Antibody variants against a Desulfovibrionaceae anti-sigma factor antagonist

The site on this anti-sigma factor antagonist from Desulfovibrionaceae posed a problem of mixed chemistry. Its helices presented leucine and isoleucine side chains, while the adjoining loops carried a phenylalanine and charges of both signs. A binder had to cover nonpolar surface while accommodating groups that are costly to remove from water.

Target sequence: MILSHERVGDFVILRVGESRVDATNSSELQEHVSSLVSKGGRSFVLDLSAVLFMDSCGLAGLIPITNCMPKDGRLLIAGLHPKVEQIFKLTKLNTIFNIYPSVGEALKS

Starting antibody Fv: VH: QITLKESGPTLVKPTQTLTLTCTFSGFSLSKGFIFVSWIRQPPGKALEWLASIDALDDKAYNPSLKSRLTVTKDTSKNQVVLTMTNMDPVDTATYYCARVGLLSADYWGQGTLVTVSS VL: DIQMTQSPSSLSTSVGDRVTITCRASQDIFILLAWYQQKPGKAPKLLIYDASNLHSGVASRFSGSGSGTDFTFTISSLQPEDVATYFCQQALAYPKTFGQGTKLEIK

Structure prediction before any mutation:
Amino acid sequence: MILSHERVGDFVILRVGESRVDATNSSELQEHVSSLVSKGGRSFVLDLSAVLFMDSCGLAGLIPITNCMPKDGRLLIAGLHPKVEQIFKLTKLNTIFNIYPSVGEALKS
Amino acid sequence: QITLKESGPTLVKPTQTLTLTCTFSGFSLSKGFIFVSWIRQPPGKALEWLASIDALDDKAYNPSLKSRLTVTKDTSKNQVVLTMTNMDPVDTATYYCARVGLLSADYWGQGTLVTVSS
Amino acid sequence: DIQMTQSPSSLSTSVGDRVTITCRASQDIFILLAWYQQKPGKAPKLLIYDASNLHSGVASRFSGSGSGTDFTFTISSLQPEDVATYFCQQALAYPKTFGQGTKLEIK
């Protein structure tokens, strides 16, 4: 999985460079977040703006990432394409994750 | 092991209110992305979704039946209850409850046949 | 409401044959389609979700494909235990609607 990260203030922005997230690659996100937490990362913005396709399996793979967060840390999701955001709402995963239109909006929270 | 079981009357008279209870085990309705749904099937006909309820007490109803349906839950008893008012012979069907995870009904109860006749 | 139209309504074929069932949605449902198997007197069993993903424990001879409005369910080599009615269901919008079913029999 193509991933990049940068620190902006109190957040680590994790950018997913894949157009597709499904069961075959979603576990790599948890591994990468866990690594960044062990290096002092506390709050994260997951930038999914390049992701054009995500199935229910791919979305379910995001749930374990919440278990990696420090106790007082936050995980924010940004940049969902409309079809992907629709699946978040239909599955009620929007009740578990804080979703923003853009990384810029997420950073203002 | 995930199981669901429907219970309630098997015979009701027209105009009466039907109350069905779904008792489940092996999961809890404490996770926001898990639903319990009620689905019925008239003999020899297609499945028809009736209502759903999740851990956050968010409810959805089939619009054609919405005025007649109420769904509630008791999370301490692992139960979901469907109430359907003003029963008619056309409502004769097998009634199922099912667990829905990520939009698919992956576990179903055995179903209960409810006959509506005078 | 999103209408789901299955074809054929019934099918009779031989053990070992390839079986194909189609499902058409009245509007774009992306990949949000499930396939269920129902044997007489039994509850439906989930086979496929998100159009193409096999549910846990489902035999690999079952498969699904499609997106948008046109979807296909396939049994690569029919087995005697596959005698059942098969339903598609859209998961995009309320009310969640089912196809009318396809009854599969062995000659």
């Amino acid at each position: 999985m193509i991933l990049s990260h940068e620190r902006v203030g109190d957040f680590v922005i994790l950018r997913v460079g894949e157009s597709r997230v499904d069961a075959t690659n979603s576990s790599e996100l948890q591994e990468h977040v866990s690594s960044l937490v062990s290096k002092g990362g506390r709050s994260f913005v997951l930038d999914l703006s390049a992701v054009l396709f995500m199935d229910s399996c791919g979305l379910a793979g995001l749930i374990p990432i919440t278990n990696c967060m420090p106790k007082d840390g936050r995980l924010l999701i940004a940049g969902l394409h409309p079809k992907v955001e629709q699946i978040f709402k239909l599955t009620k995963l929007n009740t578990i994750f804080n979703i923003y239109p853009s990384v810029g909006e997420a950073l203002k929270s | 092991q995930i199981t669901l079981k429907e219970s309630g009357p098997t015979l009701v008279k027209p105009t009466q209110t039907l109350t069905l209870t779904c008792t489940f085990s092996g999961f809890s309705l404490s996770k926001g992305f898990i639903f319990v749904s009620w689905i019925r099937q008239p003999p020899g006909k297609a499945l028809e979704w009736l209502a759903s309820i999740d851990a956050l007490d968010d409810k959805a109803y089939n619009p054609s039946l919405k005025s007649r349906l109420t769904v509630t839950k008791d999370t301490s008893k692992n139960q979901v209850v469907l109430t359907m008012t003003n029963m008619d012979p056309v409502d004769t069907a097998t009634y199922y409850c099912a667990r829905v995870g990520l939009l698919s009904a992956d576990y179903w109860g055995q179903g209960t046949l409810v006959t509506v006749s005078s | 409401d999103i209408q789901m139209t299955q074809s054929p309504s019934s099918l009779s074929t031989s053990v070992g044959d390839r079986v194909t069932i189609t499902c058409r949605a009245s509007q774009d449902i992306f990949i949000l389609l499930a396939w269920y198997q129902q044997k007489p007197g039994k509850a439906p069993k989930l086979l496929i979700y998100d159009a193409s993903n096999l549910h846990s424990g489902v035999a690999s001879r079952f498969s699904g494909s499609g997106s948008g409005t046109d979807f296909t369910f396939t049994i690569s080599s029919l087995q005697p235990e596959d005698v059942a009615t098969y339903f598609c269901q859209q998961a995009l919008a309320y009310p969640k609607t089912f196809g009318q079913g396809t009854k599969l029999e062995i000659k």

All structures and outcomes described here were computed by a structure prediction model, and none was tested experimentally. Binder residues carry H: for the heavy chain or L: for the light chain, and target residues have no prefix. Numbering is sequential along each chain and follows no antibody scheme.

In the starting design, H:F33 lay against I63, L93 and I96, while H:L102 and H:L103 together covered S56, A60, L90, T91 and L93. H:F35 and H:D58 met K92, and H:L56 touched T95. The light chain faced F53, I87 and the stretch from D55 to C57. Each candidate was built from and compared with the current lead, initially this design.

The change L:D28→S, in CDR-L1, gave a poorer predicted binder. The aspartate had made no stable contact with the target, yet with serine the model could not place the binder reliably. The contacts did not explain this result.

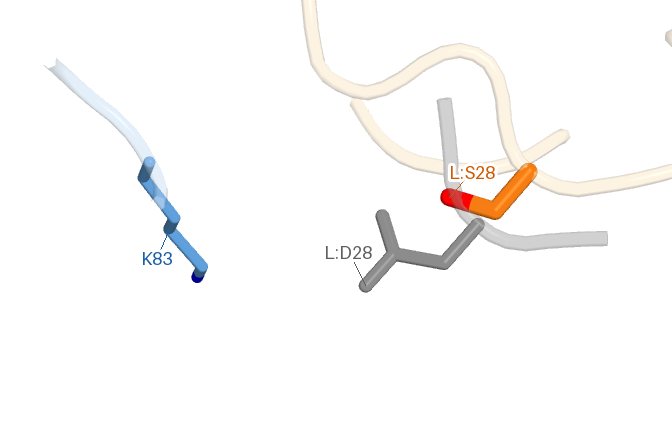
L:D28→S near target K83, with the old side chain in gray, the new one in orange and the target in blue. These views use one predicted model apiece and draw its polar contacts as dashes; the description keeps to bonds found in a majority of the models.

With L:D50→N, in CDR-L2, the candidate ranked lower. The aspartate had hydrogen bonded to both the side chain and the backbone of S56, despite lying near the like charge of D55. Asparagine removed that charge at little cost in shape, but the binding pose became uncertain, suggesting that the carboxylate's hydrogen bonds outweighed any repulsion.

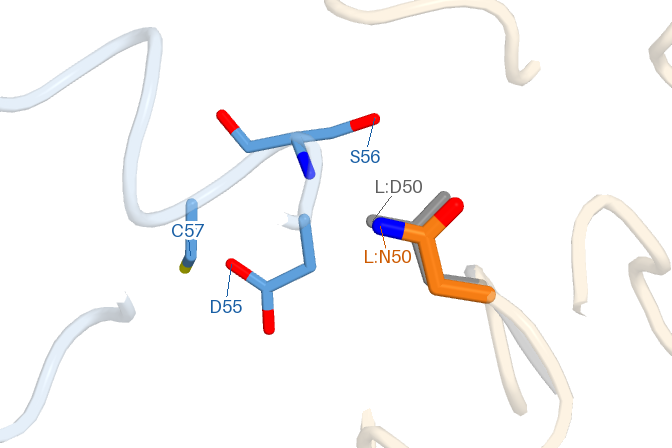
L:D50→N, overlaid on the earlier design's pose, with target D55, S56 and C57.

In CDR-H3, H:L103→D weakened the modelled interaction. Leucine had rested against L90 and T91, whereas the aspartate variant had no dependable pose. A short, charged side chain was probably ill suited to covering this largely nonpolar patch.

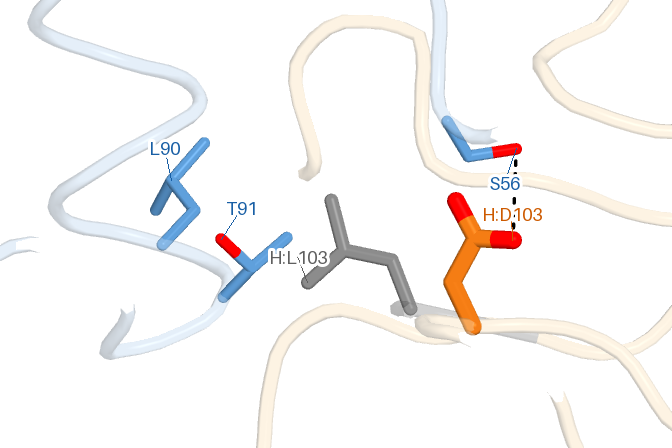
H:L103→D with target S56, L90 and T91.

The candidate carrying H:G101→Y, in the same loop, ranked far higher and became the current lead. Glycine had offered no lasting contact, and tyrosine only grazed A60 and I63, while H:L102 lost its contact with T91. Such light contact did not account for so large a gain, although added nonpolar bulk may have filled space or steadied the loop.

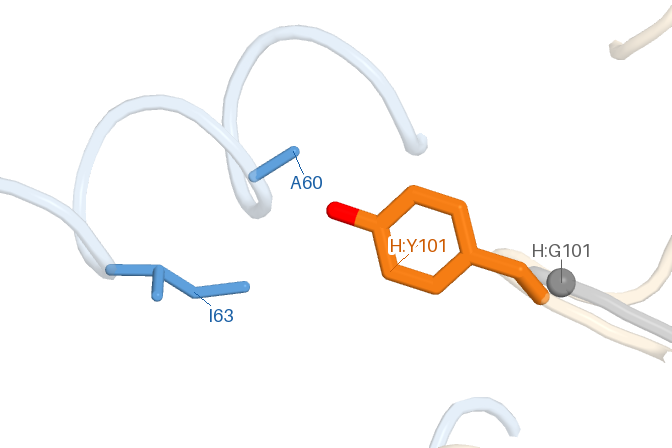
H:G101→Y with target A60 and I63.

At the same position, H:Y101→N was predicted to bind worse. Asparagine lost the light contacts with A60 and I63, although H:L102 returned to T91. A small polar side chain was apparently no substitute for the ring, so tyrosine stayed.

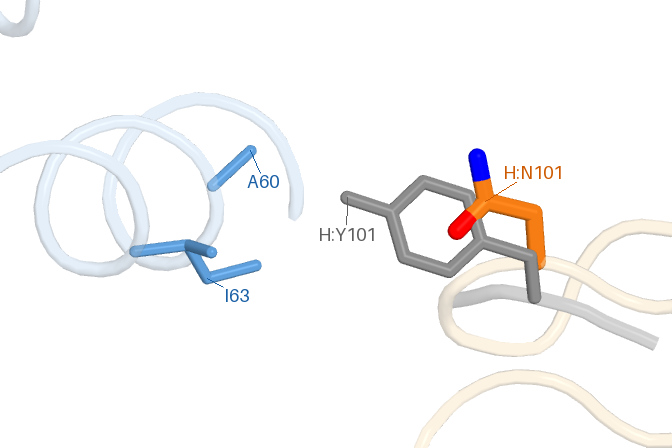
H:Y101→N with target A60 and I63.

Together, H:F35→Y, H:L56→S and H:L103→I produced a much poorer predicted binder. H:Y35 in CDR-H1 no longer met K92, H:S56 in CDR-H2 no longer met T95, and H:I103 kept L90 but gave up T91. H:F33 also lost K92. Extra packing by H:Y101 and H:L102 did not compensate, and the decline could not be assigned to any one change.

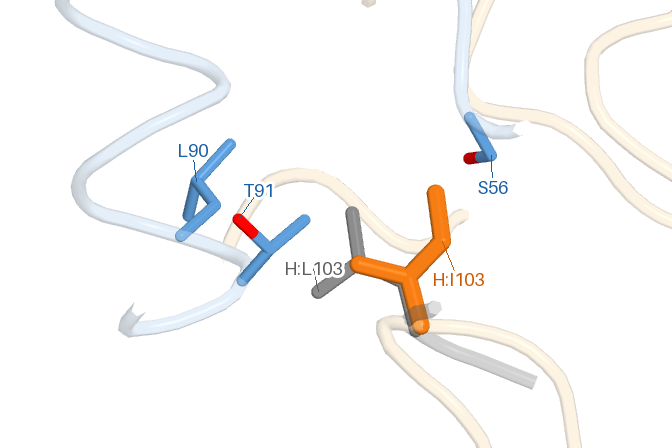
H:L103→I with target S56, L90 and T91.

The CDR-L2 change L:S52→Y strengthened the modelled interaction and was carried forward. Serine had made no consistent contact, but the longer tyrosine hydrogen bonded to R20 and D55. Its ring plausibly supplied the reach to bring a hydroxyl to these charged loop residues. Elsewhere, H:Y101 settled more closely against I63.

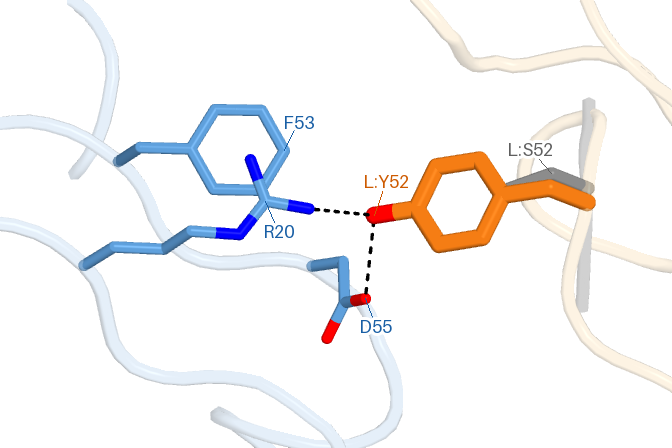
L:S52→Y with target R20, F53 and D55.

In CDR-L3, L:L92→V left the ranking about the same and was not adopted. Leucine and valine both just brushed Q86 and L90, so shortening the side chain probably sacrificed little.

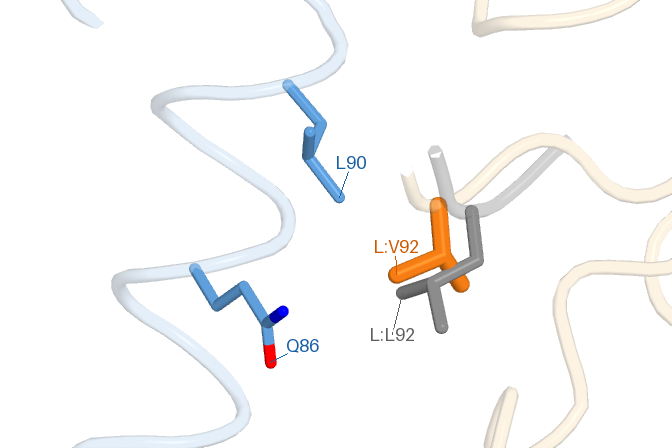
L:L92→V with target Q86 and L90.

With L:I31→K, in CDR-L1, the candidate was predicted to bind far worse. Isoleucine had packed against F53 and D55. Lysine could in principle have paired with D55, but the model found no reliable binding pose. The position seemed to need nonpolar surface against F53 more than an opposite charge.

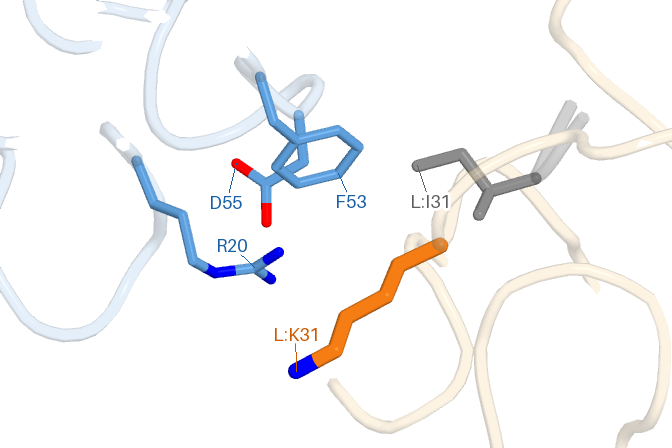
L:I31→K with target R20, F53 and D55.

The combination of H:F33→H, H:D54→K and L:Y49→W ranked far lower. In the current lead, H:F33 covered I63, K92, L93 and I96, H:D54 in CDR-H2 formed a salt bridge with K92, and the framework residue L:Y49 lay against S56 and C57. The variant could not be positioned with confidence. Charge reversal beside K92 was a plausible cause, but the more polar histidine or bulkier tryptophan could also have been responsible.

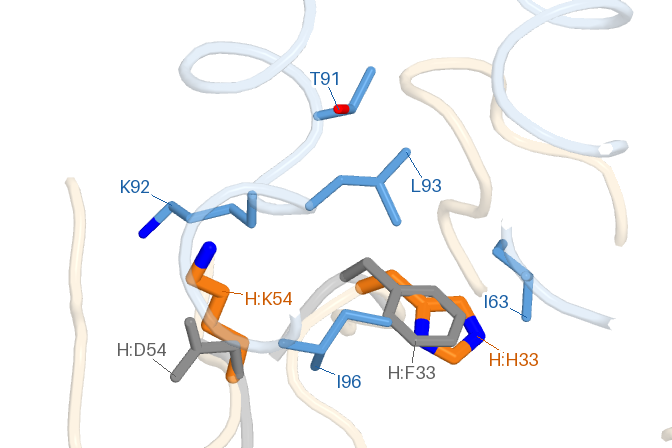
H:F33→H and H:D54→K, overlaid on the earlier design's pose, with target I63, T91, K92, L93 and I96.

L:D50→T made the modelled interaction much weaker. Where aspartate had held S56 through hydrogen bonds, threonine left the pose unresolved. Neutral and branched close to the backbone, it presumably reproduced neither the geometry nor the hydrogen bond accepting strength of a carboxylate.

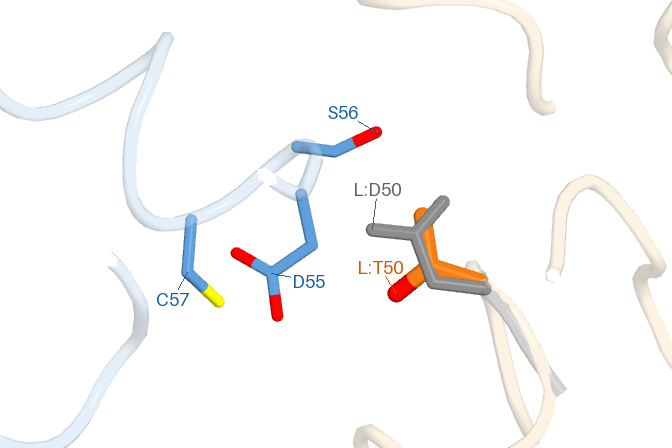
L:D50→T, overlaid on the earlier design's pose, with target D55, S56 and C57.

L:I31→F yielded a better predicted binder, which became the current lead. Phenylalanine kept the contacts with F53 and D55 and extended to I87. Its neighbours adjusted, with L:L32 gaining I87 and L:F30 leaving both F53 and I87. A larger nonpolar side chain appeared to span this patch well, consistent with the earlier result for lysine.

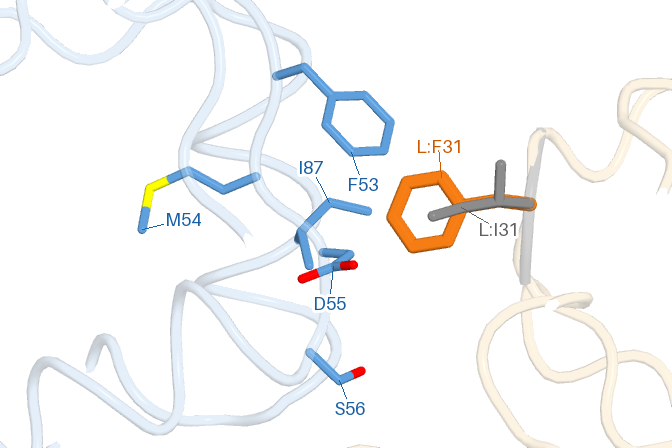
L:I31→F with target F53, M54, D55, S56 and I87.

A candidate combining H:F33→Y, L:F30→D and L:Y49→M ranked higher, and all three changes were kept. H:Y33 retained I63, L93 and I96 and picked up K92, which phenylalanine had not contacted in the preceding lead. L:D30 only skimmed K83, where L:F30 had packed, and L:M49 touched S56 and C57 more lightly than tyrosine had. L:D50 gained packing against D55, while H:L102 lost T91 and L93. The K92 contact or an acid near K83 may have contributed, but no change was tested alone.

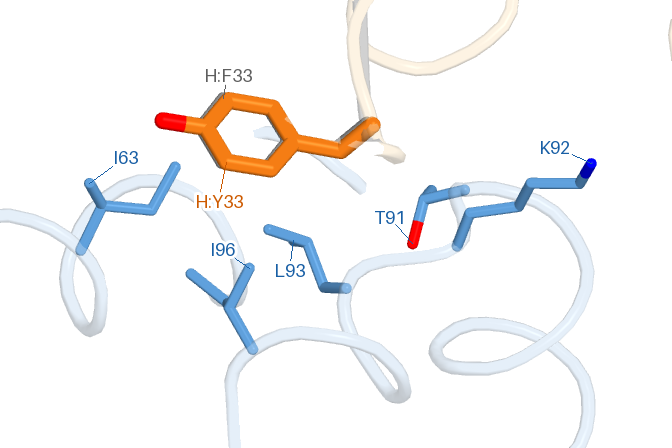
H:F33→Y with target I63, T91, K92, L93 and I96.

H:Y101→V was expected neither to help nor to hurt appreciably, and tyrosine was retained. Valine lost the packing against I63, H:Y33 lost K92 and L:L32 lost I87, while H:L102 regained T91. Taken with the glycine and asparagine results in earlier backgrounds, this suggested that nonpolar bulk in the loop mattered more than direct contact with I63.

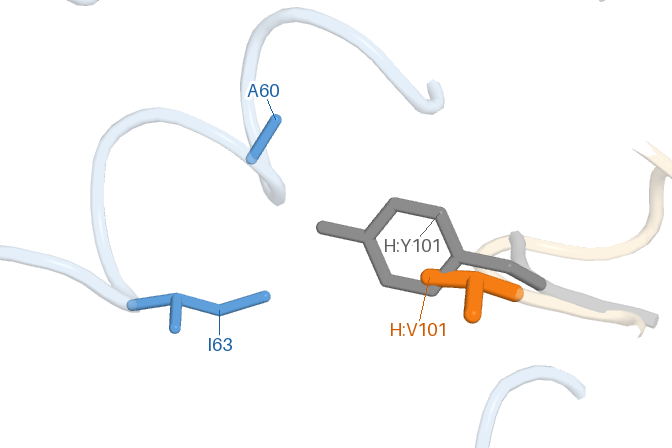
H:Y101→V with target A60 and I63.

When H:S104→T, L:F31→H and L:M49→Y were made together, the modelled interaction weakened. Neither residue at H:104, in CDR-H3, engaged the target steadily. Histidine kept F53 but lost D55 and I87, whereas the restored L:Y49 packed against S56 and C57 and H:L102 recovered T91. Reduced coverage at L:31 was a reasonable explanation, though its effect was not isolated.

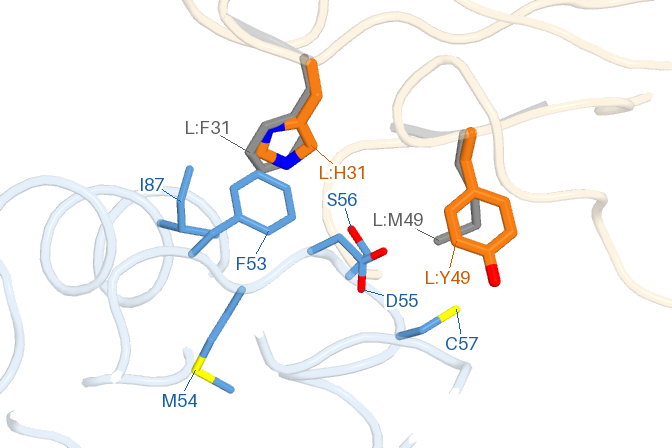
L:F31→H and L:M49→Y with target F53, M54, D55, S56, C57 and I87.

The change L:D50→Q was expected to hurt binding. Glutamine preserved the hydrogen bonds to S56 and the packing against D55 and S56, and it removed the like charge, but L:Y52 lost its packing against D55. Because asparagine, threonine and glutamine all ranked below aspartate, a compact, charged acceptor seemed the best match for S56.

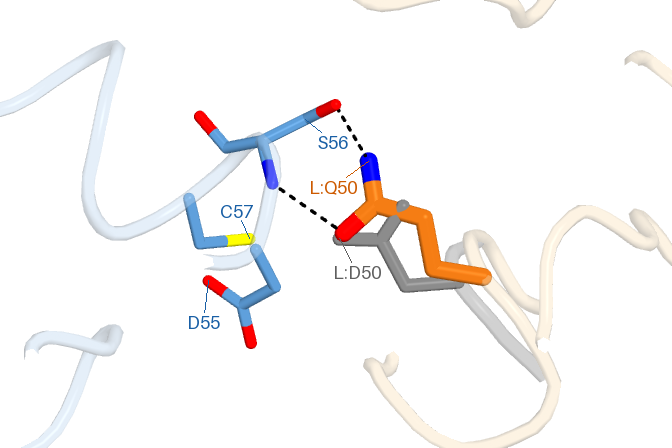
L:D50→Q with target D55, S56 and C57.

In CDR-H1, H:G32→Q ranked about level with the current lead and was not kept. Glutamine packed against K92 and T95, which glycine had only grazed, but H:L56 lost T95. One contact may simply have replaced another.

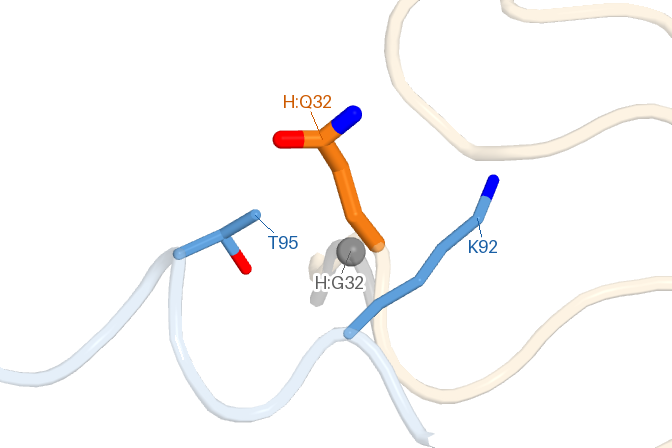
H:G32→Q with target K92 and T95.

With L:L92→M, predicted binding was essentially unchanged, and leucine remained. Methionine made the same marginal contacts with Q86 and L90 as leucine and valine, suggesting a peripheral position tolerant of different nonpolar shapes.

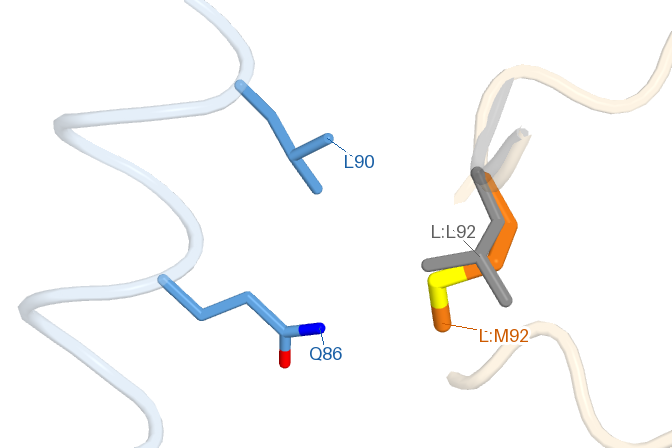
L:L92→M with target Q86 and L90.

The best design overall carried H:F33→Y, H:G101→Y, L:F30→D, L:I31→F, L:Y49→M and L:S52→Y. It ranked far higher than the starting design, and its interface was predicted with confidence.

Final sequence: VH: QITLKESGPTLVKPTQTLTLTCTFSGFSLSKGYIFVSWIRQPPGKALEWLASIDALDDKAYNPSLKSRLTVTKDTSKNQVVLTMTNMDPVDTATYYCARVYLLSADYWGQGTLVTVSS VL: DIQMTQSPSSLSTSVGDRVTITCRASQDIDFLLAWYQQKPGKAPKLLIMDAYNLHSGVASRFSGSGSGTDFTFTISSLQPEDVATYFCQQALAYPKTFGQGTKLEIK

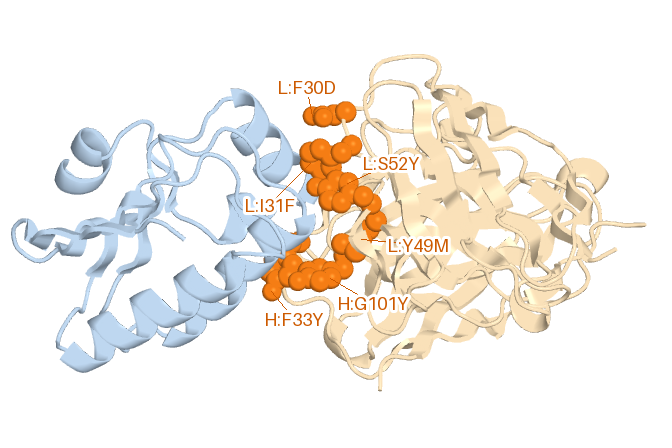
The whole final complex, with the target in pale blue, the binder in pale orange and side chains that differ from the start as orange spheres.

Against this target, the predictions favored broad nonpolar coverage flanked by specific polar contacts. On the heavy chain, this meant an aromatic ring at H:33 over I63, L93 and I96, tyrosine or valine at H:101, and leucine at H:103 against L90 and T91. The best design also kept H:L102 against S56 and A60 and H:L56 against T95, and it surrounded K92 with H:F35 and the acids H:D54 and H:D58, although none of these was varied alone. On the light chain, the predictions favored phenylalanine at L:31 across F53 and I87, aspartate at L:50 for S56, and tyrosine at L:52 for R20 and D55, with L:N53 also hydrogen bonding to D55.

The predictions disfavored aspartate at H:103 and lysine at L:31, both of which put charge where nonpolar packing had been. They also disfavored glycine or asparagine at H:101, and every neutral replacement tried for L:D50, despite its proximity to D55. The changes tried at L:92 and H:32 made little predicted difference.